The target is Sedlin from Taphrinales: MITLVGVIGRQDKPLYLKTYENERYSDARLIELAFAACDIFHERIETKARLNDSYFGRLIALEGILLFGSMSNTQIRFVIALQEKTVVINEGKVRHVLSRIQAEYTRAVMNPFHLARVDENGPIVSSNMDRAISQIVASWSHS

The starting binder is a nanobody, numbered sequentially along its chain: DVQLVESGGGLVQPGGSLRLSCAASESISSISFMAWYRQGPGEQRELVAVITKSGGTWYADSVKGRFTISRDNAKNMVYLLMSNLRPEDTAVYYCNRGSGGPWGQGTQVTVSS

Every structure and outcome here reflects how a structure prediction model sees the interface, and none comes from an experiment.

The first mutant is V50I/G98N, and computed binding goes up. In the binder's CDR2, V50 rests against target F35; isoleucine, one carbon larger, keeps that contact and also reaches target E32. In CDR3, N98 only grazes target R29 and E32, while binder S54 loses its packing against target Q11 and D12. Better filling at position 50 is a plausible cause, though the two mutations are not tested separately. This mutant becomes the incumbent, the design on which further mutations are made.

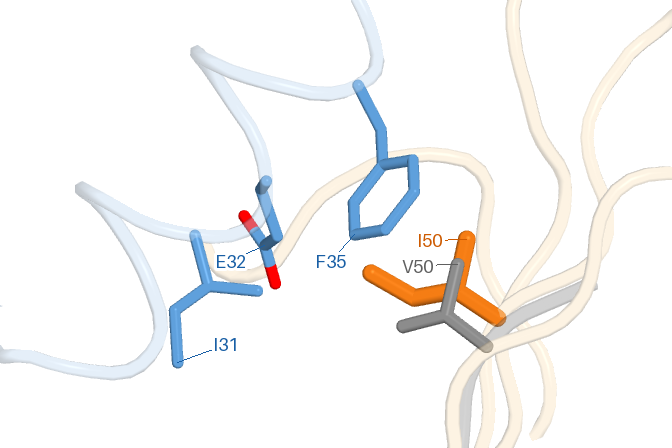
Binder V50I beside target I31, E32 and F35, with the old side chain in gray, the new one in orange and target residues in blue. Each close-up shows one of several predicted models, with close polar atoms joined by dashes; some don't hold up in repeat predictions, and the text doesn't count them.

F33L/T57L is predicted to destabilize the complex greatly. The incumbent's F33, in CDR1, lies against E32 and A36 on a target helix, and leucine retains only E32. Position 57 in CDR2 stays peripheral. Elsewhere, target D39 loses its hydrogen bond to binder S32 and its salt bridge to binder K53, and binder T52 stops packing against target D12. The broad aromatic ring may help seat its neighbors.

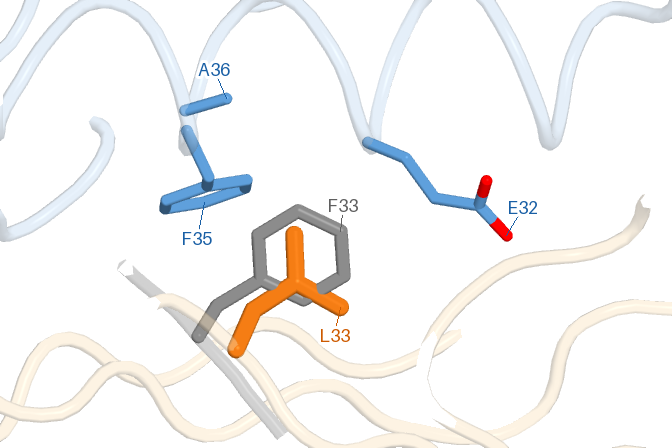
Binder F33L with target E32, F35 and A36.

With S54W/W58M, predicted binding is sharply reduced. In the incumbent's CDR2, S54 hydrogen-bonds to target D12 and H42, while W58 spans target P14, I31 and F35. The mutant cannot be placed reliably, so its contacts are unknown. Removing a large ring from that hydrophobic patch could be costly, as could crowding one into position 54.

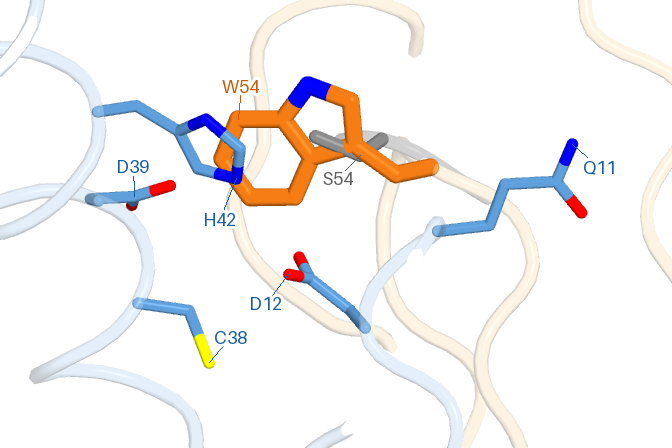
Binder S54W among target Q11, D12, D39 and H42.

S32A improves predicted binding. The binder's serine hydrogen-bonds to target D39 and packs against it, whereas alanine keeps only the packing. The contacts alone do not explain the gain, but an interface hydrogen bond does not always repay the cost of taking its partners out of water. A32 is carried forward.

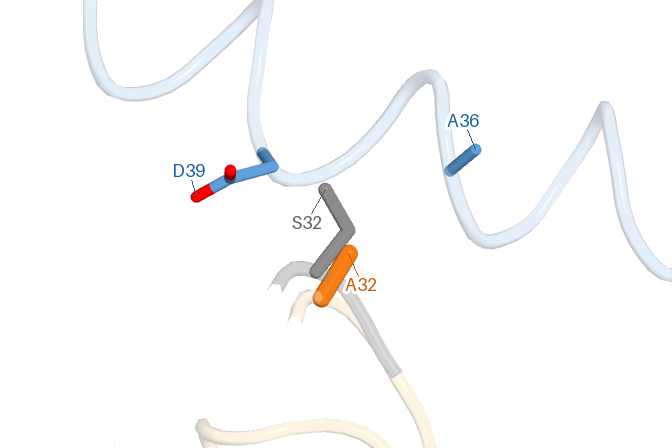
Binder S32A next to target A36 and D39.

Computed binding drops steeply for F33V/T52M. Binder F33 covers target E32, F35 and A36, and binder T52, in CDR2, hydrogen-bonds to target D12 while nestling against D12 and F35. No dependable pose emerges for the mutant. Valine offers less surface than the ring, and methionine is longer than threonine and has no hydroxyl, so either could be responsible.

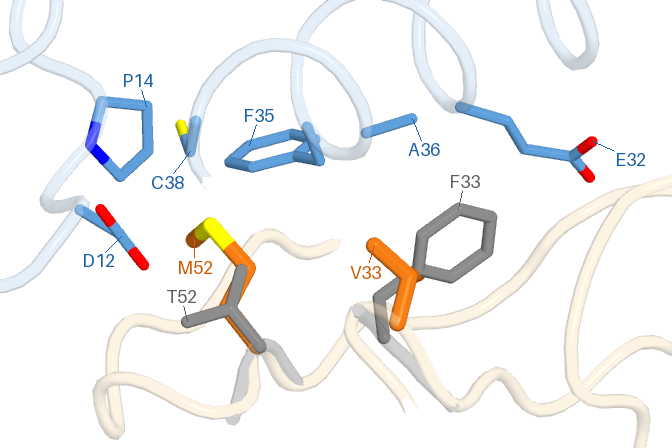
Binder F33V/T52M laid onto the earlier design's pose, near target D12, E32, F35 and A36.

A32S/K53S is predicted to be strongly destabilizing. Binder A32 touches target D39, and K53 in CDR2 forms a salt bridge with the same residue; the mutant's placement is uncertain. Since an earlier incumbent differs from this mutant only in having K53, the result points to the lysine. Serine has neither its reach nor its positive charge.

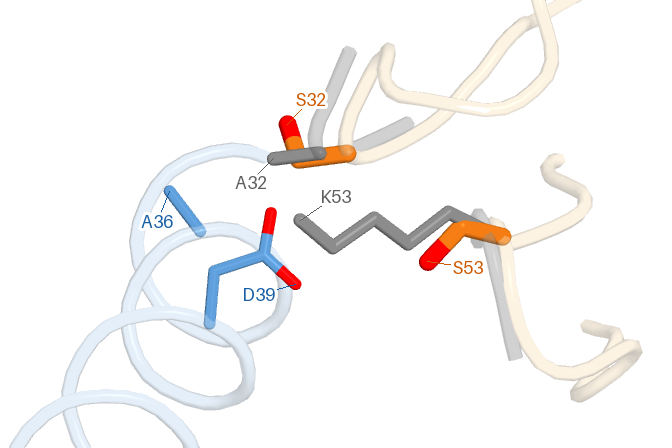
Binder A32S/K53S with target A36 and D39.

For F33G/T52I, predicted binding falls a long way. Glycine removes the binder ring that covers target E32, F35 and A36. Isoleucine keeps threonine's branched shape but lacks the hydroxyl that bonds to target D12. Both losses look harmful, although the mutant gives no trustworthy pose and their effects cannot be separated.

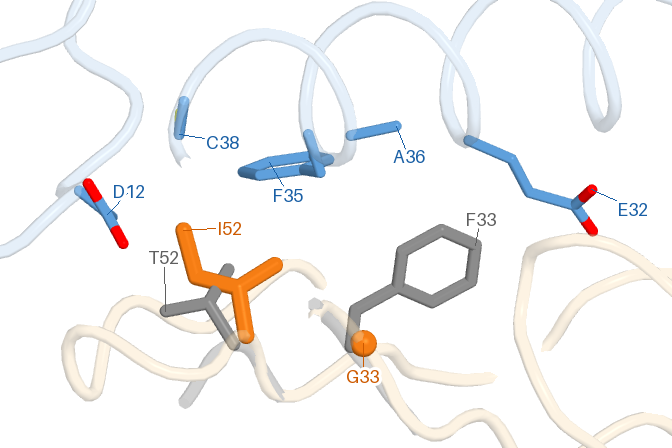
Binder F33G/T52I superimposed on the earlier design's pose, with target D12, E32, F35 and A36.

S54V/T57V is predicted to stabilize the complex. Binder V54 gives up serine's hydrogen bond to target D12 but still lies against Q11 and D12. V57, like the threonine before it, only brushes target P14. Each mutation removes a hydroxyl, which may make this edge of CDR2 cheaper to bury, but neither can be credited alone. Both valines join the incumbent.

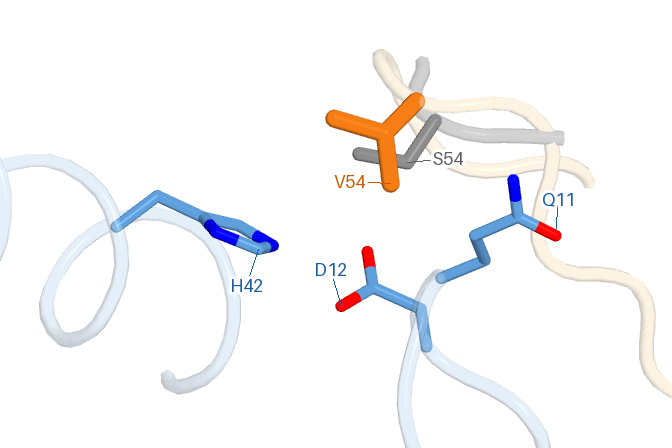
Binder S54V beside target Q11, D12 and H42.

T52H on its own sends computed binding far down. The binder's threonine fits against target D12 and F35 and hydrogen-bonds to D12; with histidine, the binder has no reliable placement. Histidine can form hydrogen bonds too, so its ring is probably too large or unsuitably shaped for this spot. Crowding could also contribute to the earlier results with methionine and isoleucine.

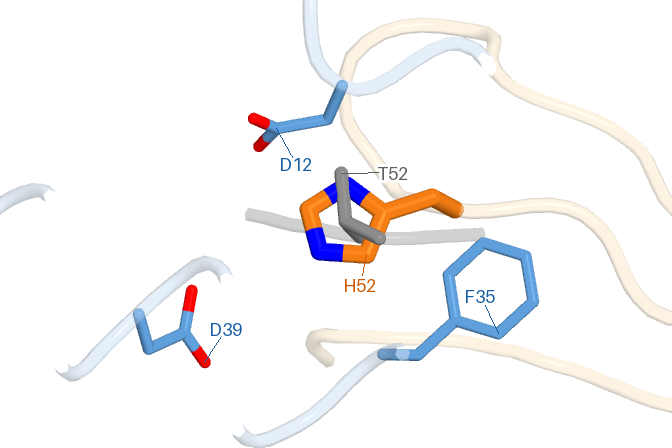
Binder T52H with target D12, F35 and D39.

Predicted binding is greatly reduced by A32K. Where the binder's alanine sits against target D39, lysine makes only glancing contact, and the salt bridge from binder K53 to D39 disappears. A positive charge near an aspartate looks attractive, but here the long side chain seems to disturb an existing pair without replacing it.

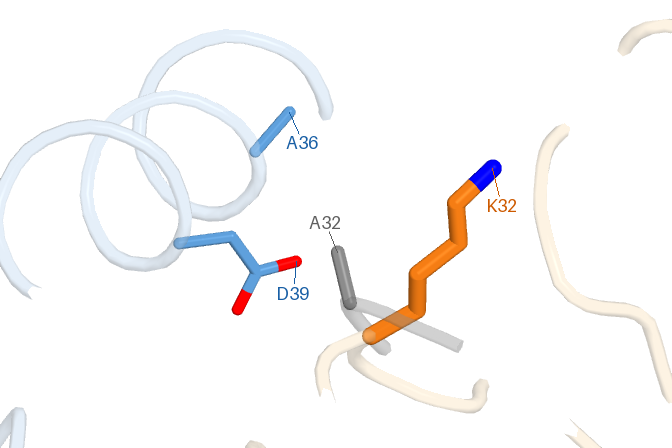
Binder A32K near target A36 and D39.

F33R/T52A also lowers computed binding by a wide margin. Binder R33 stays against target F35 and A36, loses E32 and forms a salt bridge with D39, while binder K53 loses its own. A52 keeps the packing against target D12 and F35 but cannot supply the hydrogen bond. The mutant apparently trades one salt bridge for another while giving up other useful contacts.

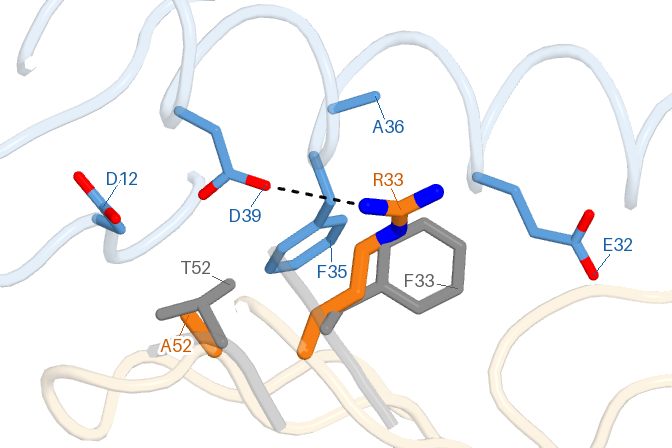
Binder F33R/T52A with target D12, E32, F35, A36 and D39.

With I31N/G101A in the binder, computed binding goes down. Neither I31 in CDR1 nor G101 in CDR3 has a steady contact with the target; afterward, N31 skims target D39 and A101 still has none. Yet binder K53 loses its salt bridge to D39, and binder S99 loses its backbone hydrogen bond to target E32. The effect may be indirect, through the shapes of the loops.

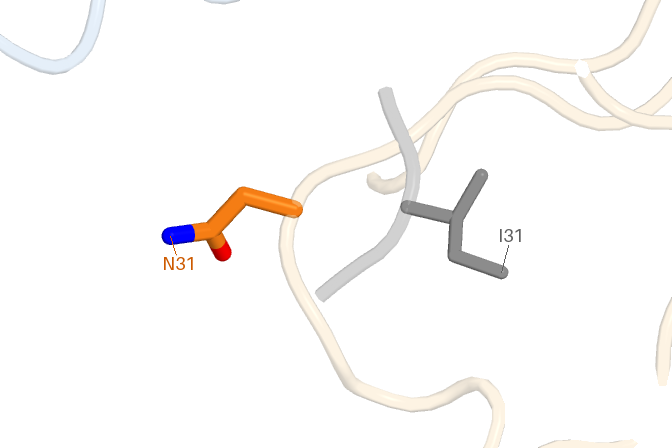
Binder I31N, with no target residue close enough to be drawn.

A32K/V57T is predicted to destabilize the complex severely. Binder K32 again scarcely reaches target D39, and the K53 salt bridge is lost, as is the contact between binder I50 and target E32. Position 57 grazes target P14 with either side chain. Because A32K alone causes a large predicted loss, this says little about V57T.

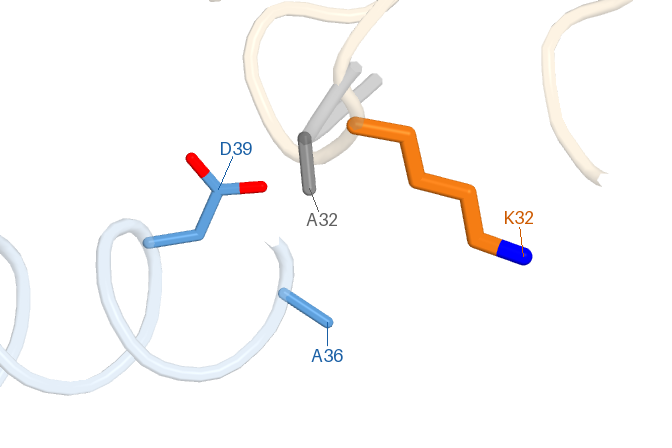
Binder A32K alongside target A36 and D39.

I50P/V57T leaves predicted binding much reduced. Binder P50 still meets target F35 but no longer reaches E32, and T57 makes only faint contact with target P14 and F35. Proline is the likelier cause, since earlier incumbents tolerate T57. Besides having less reach, it lacks a backbone NH and may distort the strand leading into the CDR2 loop.

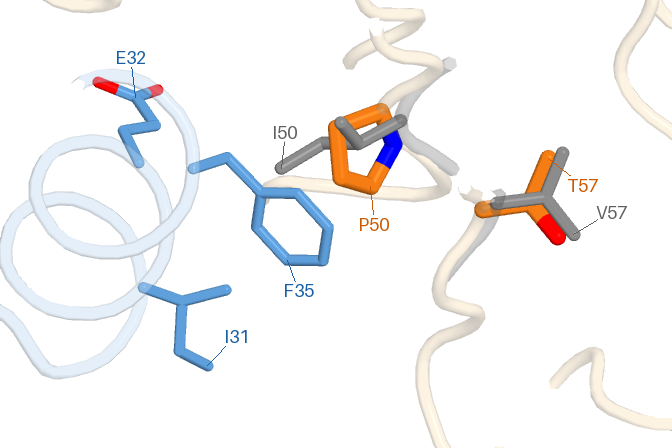
Binder I50P/V57T with target I31, E32 and F35.

Computed binding falls heavily with A32K/I50P. This time binder K32 does pack against target D39, yet the K53 salt bridge is still lost. Binder P50 again keeps target F35 and loses E32. Both losses repeat those seen before, suggesting that neither mutation compensates for the other.

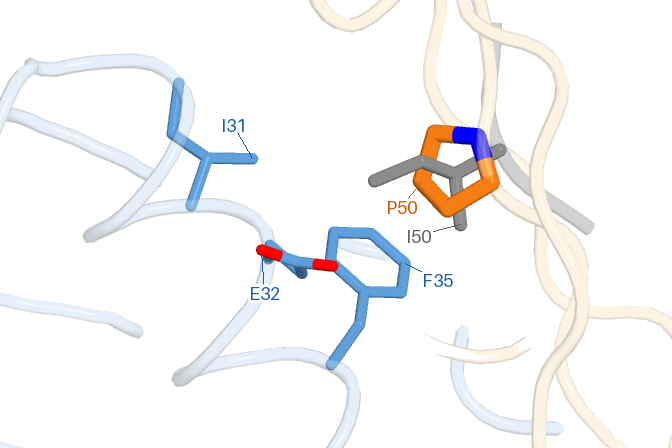
Binder I50P beside target I31, E32 and F35.

Predicted binding is essentially unchanged by T52S/V54M. Binder S52 preserves the hydrogen bond to target D12 and the packing against D12 and F35. M54 lies against target Q11 and D12 as valine does, and binder I50 gains contact with target I31. This fits a need for a small hydroxyl-bearing residue at 52, with more latitude at 54. The incumbent stays.

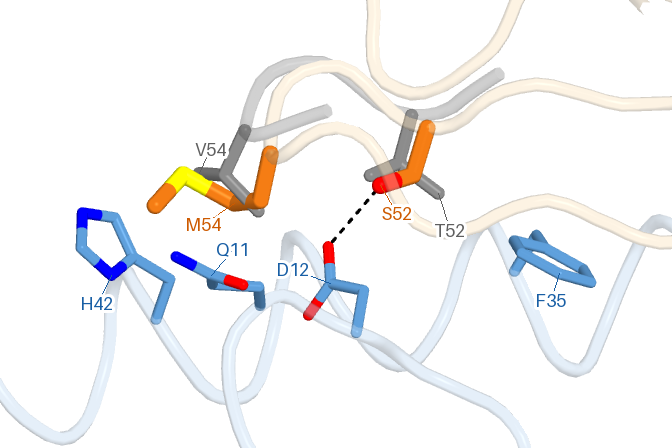
Binder T52S/V54M with target Q11, D12, F35 and H42.

F33V/S99T brings a large drop in computed binding. Binder V33 holds on to target F35 and A36 but not E32. In CDR3, S99 hydrogen-bonds to target E32 through both backbone and side chain, whereas T99 merely brushes target R29. New contacts from binder I50 to target I31 and from the backbone of binder N98 to target R29 do not make up the difference. Both mutations withdraw contacts from E32, which may explain the loss.

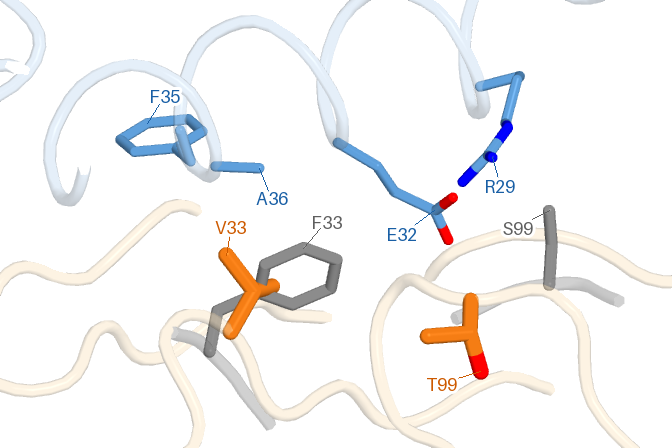
Binder F33V/S99T with target R29, E32, F35 and A36.

The best design overall is the incumbent carrying S32A/V50I/S54V/T57V/G98N, with a confidently modelled interface and predicted binding far above that of the start: DVQLVESGGGLVQPGGSLRLSCAASESISSIAFMAWYRQGPGEQRELVAIITKVGGVWYADSVKGRFTISRDNAKNMVYLLMSNLRPEDTAVYYCNRNSGGPWGQGTQVTVSS

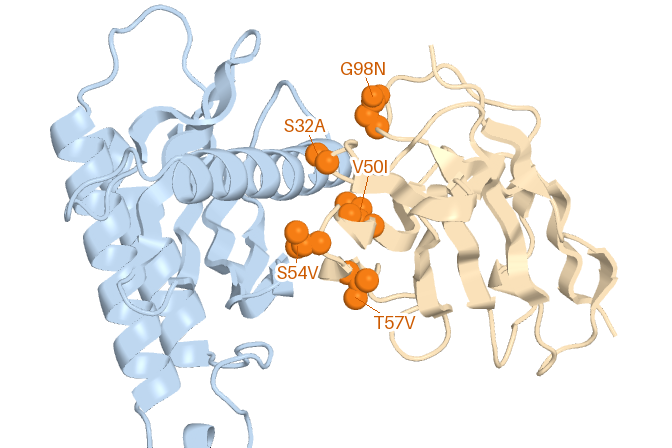
The whole final complex, with the target in pale blue, the binder in pale orange and side chains that differ from the start as orange spheres.

For this target, the predictions favor a binder that covers the helix around target F35 with hydrophobic side chains: an aromatic ring at binder position 33, isoleucine at 50 and tryptophan at 58. Framework L47 extends that cover to target A28 and I31. Every mutant that replaces F33 or W58 fares much worse, though each also carries a second mutation.

Around this core, the predictions favor well-placed partners for the target's acidic residues. Target D39 pairs with binder K53, with a small alanine alongside at binder position 32. Target D12 suits a small hydroxyl-bearing residue at 52, either threonine or serine. Target E32 takes hydrogen bonds from binder S99 and framework Y37, and the backbone of target Q11 bonds to that of binder G56. The roles of Y37, L47 and G56 rest on modelled contacts alone. At the rim, valines at binder positions 54 and 57 do well together, and hydrogen bonds from positions 32 and 54 appear dispensable.

The changes to avoid, on these predictions, are bulk at binder position 52, lysine at 32, proline at 50, loss of the rings at 33 and 58, and anything that separates binder K53 from target D39 or binder S99 from target E32.